Supplementary Note: Sequence changes in a nanobody modelled against a GntR-type domain from Enterobacteriaceae

The target is an HTH gntR-type domain-containing protein from Enterobacteriaceae, and the sequence shown may be one domain of it. GntR-type domains are winged helix-turn-helix folds that typically bind DNA. The binder is a nanobody, and both chains are numbered sequentially as shown.

Target sequence: MGHKPLYRQIADRIREQITCGELKPGDALPTESALQTEFGVSRVTVRQALRQLVEQQILESIQGSGTYVKEERVNYDYFSVNQF

Starting binder sequence: EVQLLESGGGLVQAGDSLRLSCAASGRTSRILAVGWFRQAPGKEREFVAAILVISDKTYYADSVKGRFTISRDNAKNTVYLQMNSLKPEDTAIYYCAARVRLRHPSVRDEGEYNYWGQGTQVTVSS

The modelled site on the target combines two kinds of surface. One is nonpolar, with L6, I10, L35 and F39 from helices and L29 and P30 from loops. The other is acidic, with E16, E22 and E38; R13 adds a positive charge among them. In the starting design, the binder's CDR1 places R27 and R30 at target E16 and E22, and L32 against F39. Its CDR2 sets L52 and I54 on F39, with I54 also reaching Q9, I10 and R13. Its CDR3 pairs R99 with E38 and R101 with E22, while L102 lies over a largely nonpolar patch that includes P30, L35 and F39.

Structures and changes in binding are all computed here; none has been measured. Each variant is compared with the best design so far, and its replacements are carried forward only if it is predicted to bind better.

Variant 1. The binder is changed by L32->Y in CDR1 and I54->Q in CDR2. L32 packs against target E38 and F39, and I54 against Q9, I10, R13 and F39. What follows for binding is a large predicted impairment, so neither replacement is kept. The model gives no reliable placement for Y32 or Q54, so their contacts are unknown. Both replacements add polarity where nonpolar side chains had met F39, which is a likely cause, though the two effects cannot be separated.

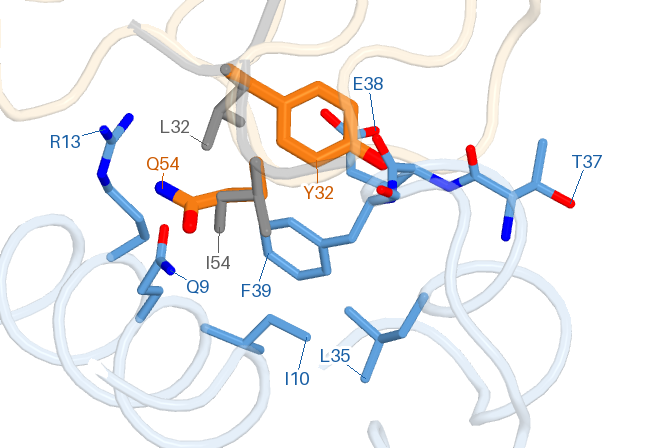
Close-up of L32->Y and I54->Q laid onto the earlier design's pose, with the old side chains gray, the new ones orange, and target residues including Q9, I10, R13, E38 and F39 blue. Only one of the repeated predictions is pictured each time, with dashes for its possible hydrogen bonds; the text follows the consensus of the predictions, so the two can differ.

Variant 2. Two CDR3 residues change together, R103->N and P105->T. R103 makes only slight contact with target E22, P30 and E38, whereas P105 packs against A34, T37 and E38. It seems that this pair, when placed in the best design so far, is favorable to predicted binding, and both replacements are carried forward. N103 now forms a hydrogen bond through its backbone to E38, while T105 only grazes T37. The new hydrogen bond may help offset the lost packing, but the contacts do not show which replacement matters more.

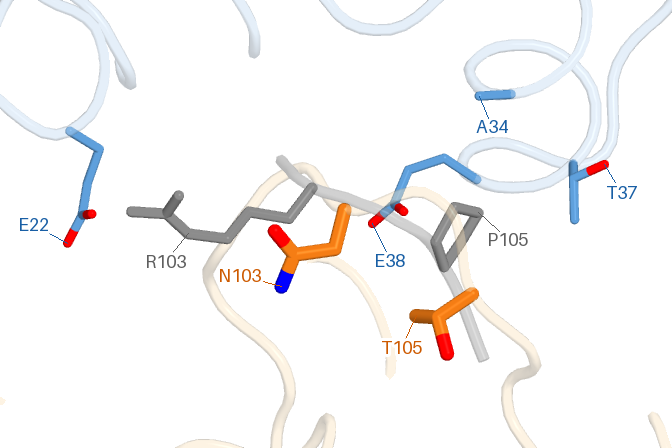
Close-up of R103->N and P105->T, with target residues E22, A34, T37 and E38.

Variant 3. The single replacement is I54->P, in CDR2. I54 packs against target Q9, I10, R13 and F39. Predicted effect on affinity, I54->P: beneficial, and P54 is carried forward. Proline keeps Q9, I10 and F39, adds L6 and gives up R13. Nearby, the binder's V53 now packs on R13, R27 on C20, and S55 no longer packs on G40. The likely reason is that proline stays nonpolar while fitting this patch at least as well as isoleucine; its rigidity may also help hold the loop, though the contacts cannot show that.

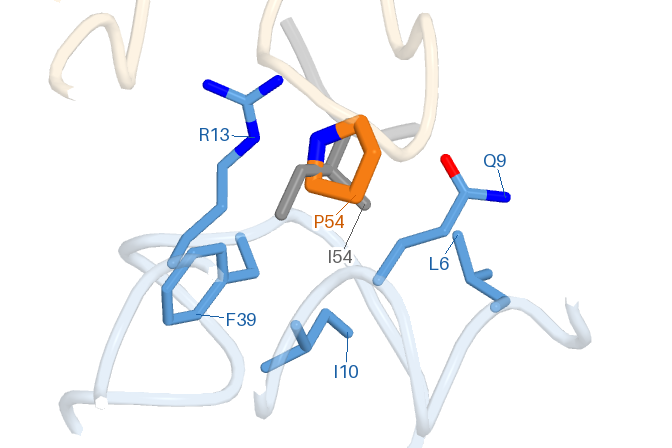
Close-up of I54->P, with target residues L6, Q9, I10, R13 and F39.

Variant 4. The same position is changed again, by P54->S. P54 packs against target L6, Q9, I10 and F39. Here is my read on P54->S: probably a large loss in affinity, as far as the model can tell, and P54 stays. The pose of S54 is too uncertain to list contacts. Because this replacement stands alone, the loss can be assigned to position 54. Serine is small and polar, so it probably cannot replace the nonpolar surface that proline offers L6, I10 and F39.

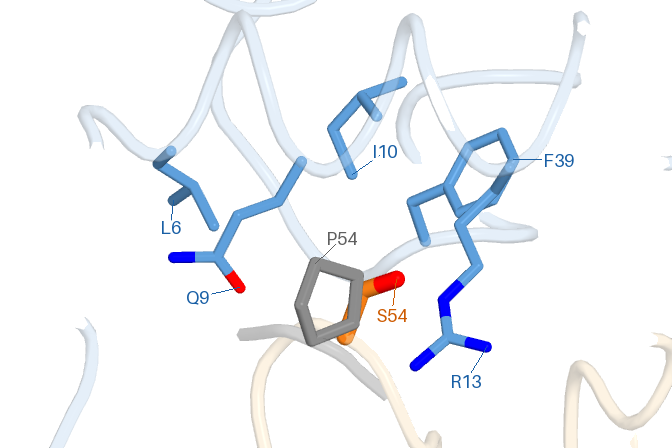
Close-up of P54->S, with target residues L6, Q9, I10, R13 and F39.

Variant 5. The binder is changed by P54->G and K57->S, both in CDR2. P54 covers target L6, Q9, I10 and F39, and K57 packs on G40. What follows for binding is a marked predicted impairment, and both replacements are dropped. Neither new residue is placed with confidence. Glycine has no side chain with which to cover the nonpolar patch, which probably contributes; how much the loss of K57 adds is not resolved.

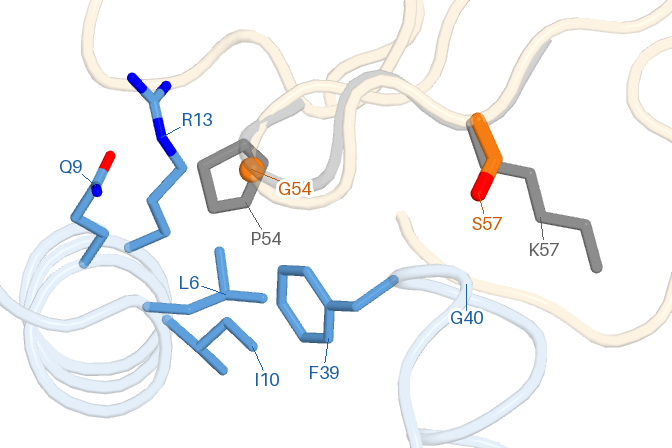
Close-up of P54->G and K57->S laid onto the earlier design's pose, with target residues L6, Q9, I10, R13, F39 and G40.

Variant 6. One CDR1 residue is replaced, L32->I. In the best design so far, L32 packs against target R13 and F39. It seems that L32->I, when placed in that design, is strongly unfavorable to predicted binding, so L32 remains. I32 still packs on R13 and F39. Elsewhere the binder's R27 loses C20 and V53 loses R13, while H104 gains A34. Leucine and isoleucine are equally nonpolar and similar in size, so the difference may lie in side-chain shape, but these modest contact shifts do not fully explain so large a drop.

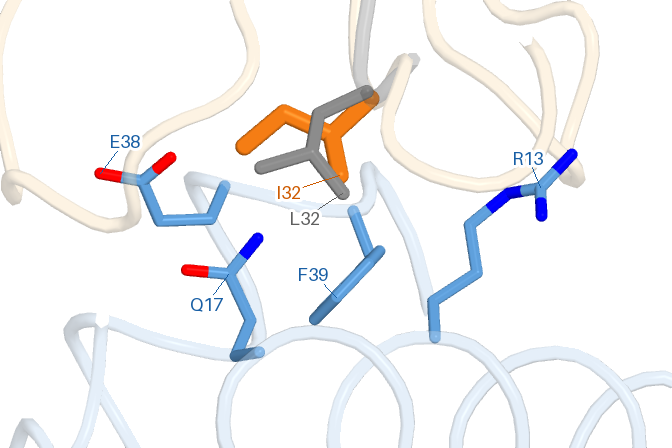
Close-up of L32->I, with target residues R13, Q17, E38 and F39.

Variant 7. Two CDR3 residues change, R101->T and N103->R. R101 packs against target E22 and forms a salt bridge with it; N103 lies at the edge of E38 with little contact. Predicted effect on affinity, R101->T with N103->R: detrimental, and neither is kept. T101 has only slight contact with Q17, E22 and E38, while R103 forms a backbone hydrogen bond to E38. The probable reason is the lost positive charge opposite E22, although the return of arginine at 103 may also play a part.

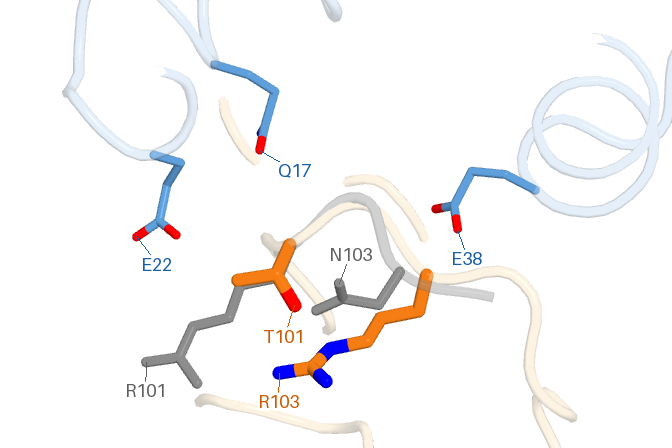
Close-up of R101->T and N103->R, with target residues Q17, E22 and E38.

Variant 8. A close relative combines R101->S with N103->R. The residues replaced are the same: R101, salt-bridged to target E22, and N103, which makes little contact with E38. Here is my read on R101->S with N103->R: probably a loss in affinity, by the same modelling, and the best design so far stands. S101 does form a hydrogen bond to E22, R103 again makes a backbone hydrogen bond to E38, and H104 gains packing on A34. A neutral hydrogen bond is probably a weaker match for E22 than arginine's charge, but N103->R is present here too.

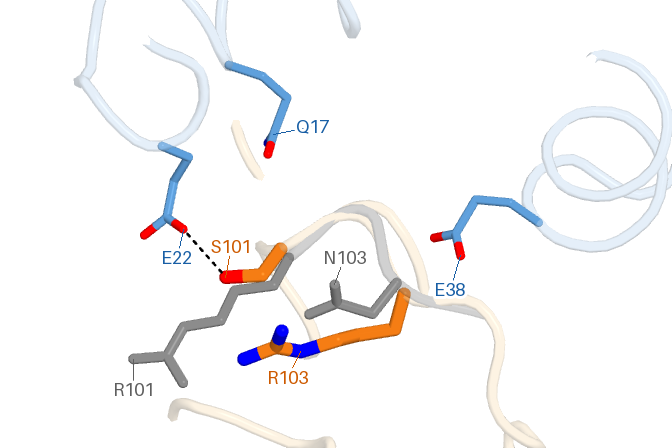
Close-up of R101->S and N103->R, with target residues Q17, E22 and E38.

Variant 9. The binder is changed by R30->V and L32->H, both in CDR1. R30 packs on target E16 and C20 and forms a salt bridge with E22; L32 packs on R13 and F39. What follows for binding is a large predicted impairment, and both replacements are set aside. V30 keeps E16 and C20 and gains a backbone hydrogen bond to Q17, but it has no charge for E22. H32 hydrogen-bonds to E38 and packs on E38 and F39. The binder's P54 loses F39, while S55 gains G40. The missing salt bridge is a likely contributor, with the share due to H32 unknown.

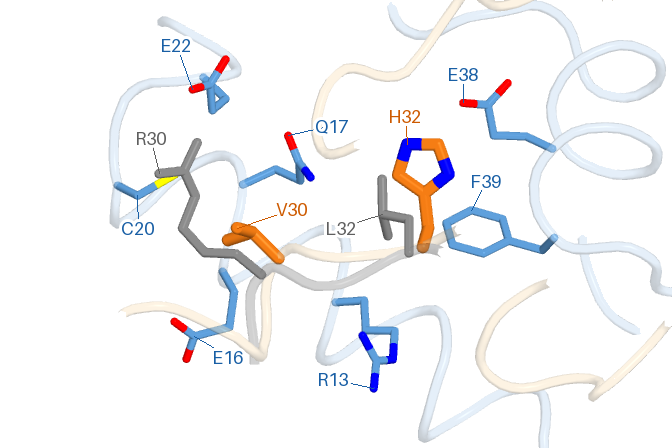
Close-up of R30->V and L32->H, with target residues including R13, E16, Q17, E22, E38 and F39.

Variant 10. R30->S in CDR1 is combined with P54->I in CDR2, which restores the starting residue at 54. R30 contacts target E16 and C20 and pairs with E22; P54 packs on L6, Q9, I10 and F39. It seems that this pair, when placed in the best design so far, is highly unfavorable to predicted binding, so R30 and P54 remain. S30 only brushes E16. I54 regains R13 but loses L6, and the binder's L32 no longer packs on F39. Variant 3 already favors proline over isoleucine at 54; losing arginine's charge near E16 and E22 probably adds to the deficit.

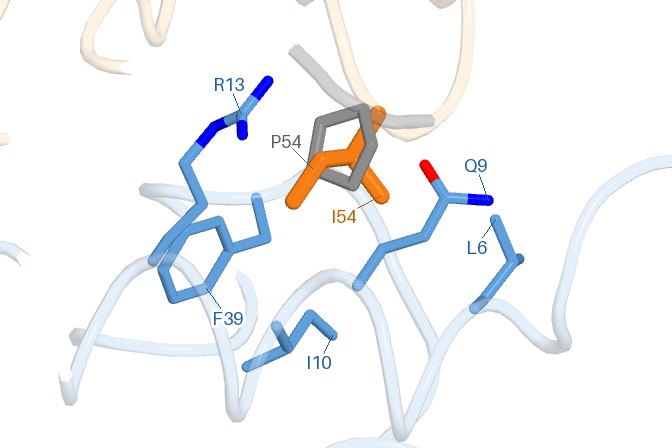
Close-up of P54->I, with target residues L6, Q9, I10, R13 and F39.

Variant 11. The replacements are L52->H in CDR2 and R99->Q in CDR3. L52 packs on target F39, and R99 forms a salt bridge with E38. Predicted effect on affinity, L52->H with R99->Q: severely detrimental, and both original residues stay. No dependable contacts can be given for H52 or Q99. Glutamine is neutral and cannot form the salt bridge to E38, a plausible cause, but the effect of histidine at 52 is not isolated.

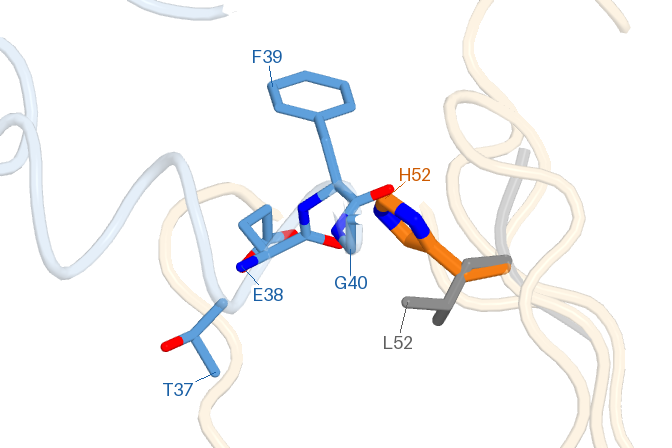
Close-up of L52->H laid onto the earlier design's pose, with target residues T37, E38, F39 and G40.

Variant 12. Neighboring CDR3 residues change, R101->A and L102->E. R101 packs on and pairs with target E22, while L102 packs on Q17, E38 and F39. Here is my read on R101->A with L102->E: probably a large loss in affinity, again only as predicted, and neither is adopted. The model does not settle on a position for either new side chain. Together they remove a positive charge and add a negative one near the acidic residues E22 and E38, so unfavorable electrostatics are the likely reason.

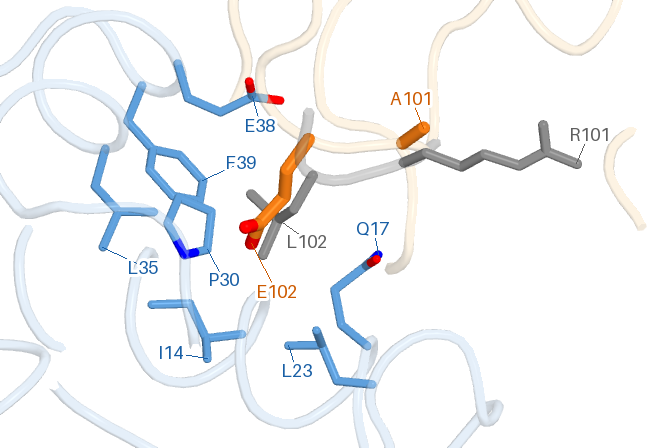
Close-up of R101->A and L102->E laid onto the earlier design's pose, with target residues including Q17, L23, P30, L35, E38 and F39.

Variant 13. The binder is changed by S29->E in CDR1 and S55->K in CDR2. S29 packs on target E16 and makes a backbone hydrogen bond to R13; the S55 side chain hydrogen-bonds to the backbone of F39. What follows for binding is a large predicted impairment, so both serines stay. Contacts for E29 and K55 cannot be read with confidence. Glutamate at 29 would put a second negative charge near E16, which may contribute; the part played by K55 is unresolved.

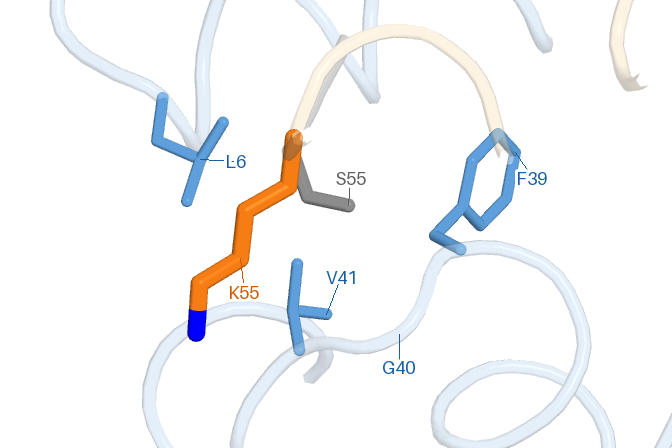
Close-up of S55->K, with target residues L6, F39, G40 and V41.

Variant 14. R30->K in CDR1 is paired with S55->N in CDR2. R30 packs on target E16 and C20 and forms a salt bridge with E22, and the S55 side chain hydrogen-bonds to the backbone of F39. It seems that this pair, when placed in the best design so far, is very unfavorable to predicted binding, and it is not retained. The model leaves both new residues without a trustworthy position. Lysine keeps the positive charge and asparagine can still hydrogen-bond, so simple chemistry does not explain the size of the loss.

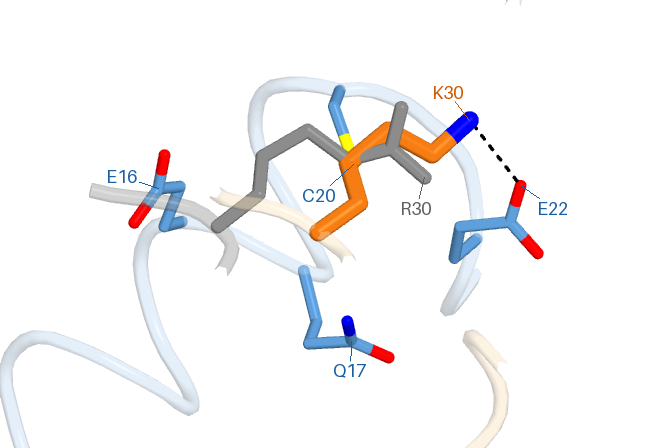
Close-up of R30->K, with target residues E16, Q17, C20 and E22.

Variant 15. I31->T in CDR1 is combined with N103->Y in CDR3. I31 makes a backbone hydrogen bond to target R13, and N103 has only marginal contact with E38. Predicted effect on affinity, I31->T with N103->Y: detrimental, so I31 and N103 remain. T31 keeps the backbone hydrogen bond. Y103 packs on P30, and its side chain hydrogen-bonds to the backbone of A28. The contacts at 103 look richer than before, so they do not explain the loss, and the cost of changing I31 is not isolated.

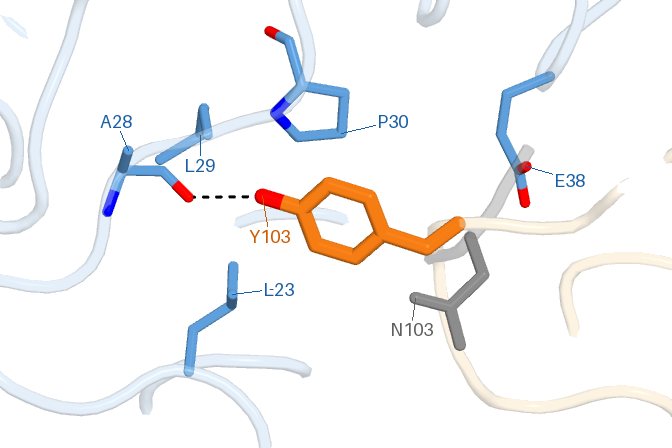
Close-up of N103->Y, with target residues L23, A28, L29, P30 and E38.

Variant 16. The replacements are L32->W in CDR1 and S55->A in CDR2. L32 packs on target R13 and F39, and the S55 side chain hydrogen-bonds to the backbone of F39. Here is my read on L32->W with S55->A: probably a large loss in affinity, if the prediction holds, and both are discarded. Neither W32 nor A55 has a well-defined modelled position. Alanine lacks the hydroxyl needed for that hydrogen bond, a likely contributor, while the much larger tryptophan may also fit poorly.

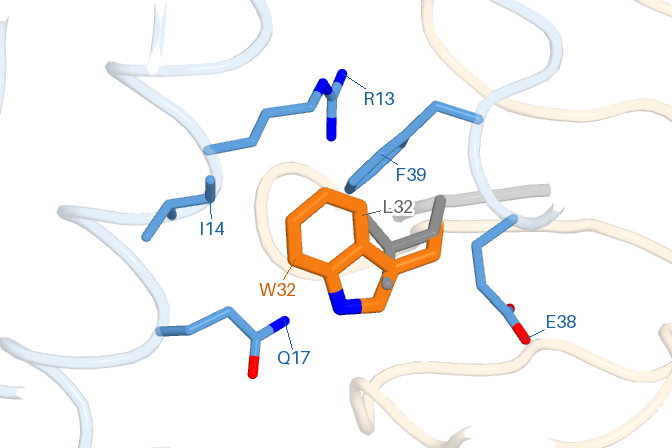
Close-up of L32->W, with target residues R13, I14, Q17, E38 and F39.

Variant 17. The binder is changed by N103->F and H104->A, side by side in CDR3. N103 and H104 each make only slight contact with target E38. What follows for binding is a predicted enhancement, and both replacements are carried forward. F103 packs on L29 and P30 and forms a backbone hydrogen bond to E38; A104 still makes only slight contact with E38. The new nonpolar contact made by phenylalanine is the likelier reason, although H104->A is not tested separately.

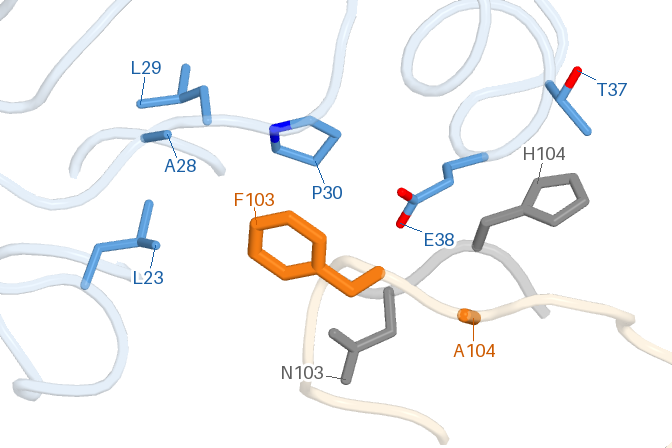
Close-up of N103->F and H104->A, with target residues L23, A28, L29, P30, T37 and E38.

Variant 18. D56->E in CDR2 is combined with F103->Q in CDR3. D56 has no lasting contact with the target, while F103 packs on target L29 and P30 and makes a backbone hydrogen bond to E38. It seems that this pair, when placed in the best design so far, is strongly unfavorable to predicted binding, so D56 and F103 stay. E56 remains without steady contact, and Q103 has none either. The binder's R99 also loses its hydrogen bond to the backbone of E38, and its R72 comes near the like-charged R13. Loss of the nonpolar contact at 103 is the probable main cause.

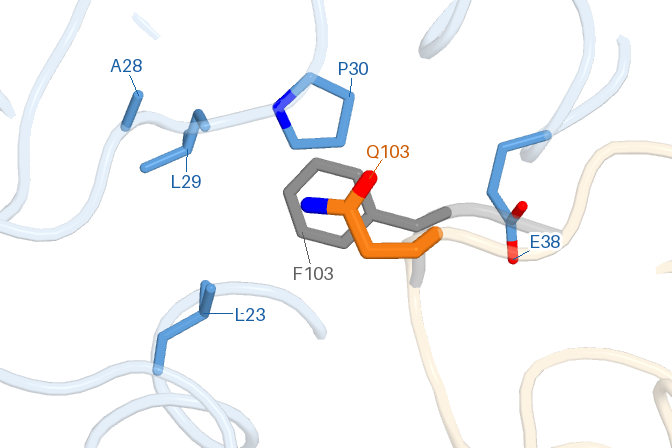
Close-up of F103->Q, with target residues L23, A28, L29, P30 and E38.

The best design overall is the one reached with variant 17. It differs from the start by I54->P, R103->F, H104->A and P105->T, and its predicted binding is far better than that of the starting design.

Final binder sequence: EVQLLESGGGLVQAGDSLRLSCAASGRTSRILAVGWFRQAPGKEREFVAAILVPSDKTYYADSVKGRFTISRDNAKNTVYLQMNSLKPEDTAIYYCAARVRLFATSVRDEGEYNYWGQGTQVTVSS

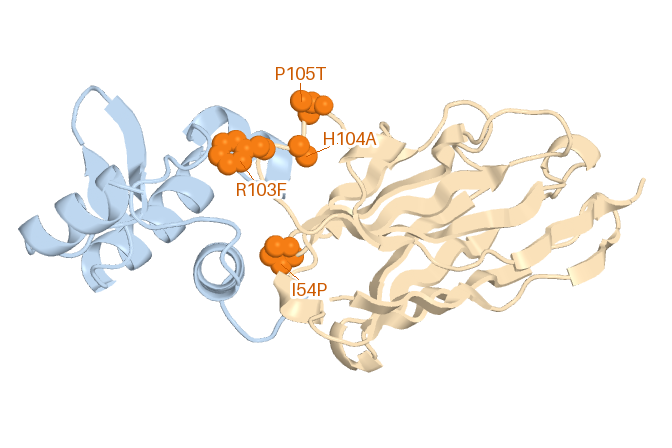
The whole final complex, with the target pale blue, the binder pale orange, and the side chains that differ from the start shown as orange spheres.

What this target wants from a binder, as far as the predictions go, is nonpolar surface for its greasy patches and positive charge for its acidic residues. At position 54, beside target L6, I10 and F39, the predictions favor a compact nonpolar residue, with proline ahead of isoleucine. Serine fails there on its own, and glutamine and glycine fail in pairs. At 32, leucine is favored: isoleucine alone is predicted to be much worse, and tyrosine, histidine and tryptophan all appear in losing pairs. Being nonpolar is therefore not enough at that position.

Arginine is favored at 30 and 101, which face E22, and at 99, which faces E38. Every replacement tried at these positions accompanies a predicted loss, even lysine at 30, but always with a second change, so the individual costs remain uncertain. The same caution applies to keeping leucine at 52 and 102, and serine at 29 and 55.

Position 103 has the most room for improvement. Phenylalanine, resting on L29 and P30, is favored over asparagine and glutamine, though each comparison includes a neighboring or distant change. Tyrosine does not share the gain in the one pair that contains it, so an aromatic ring alone is no guarantee. The changes to avoid are polar or missing side chains over F39 and its nonpolar neighbors, loss of positive charge opposite E22 and E38, and added negative charge near the target's glutamates.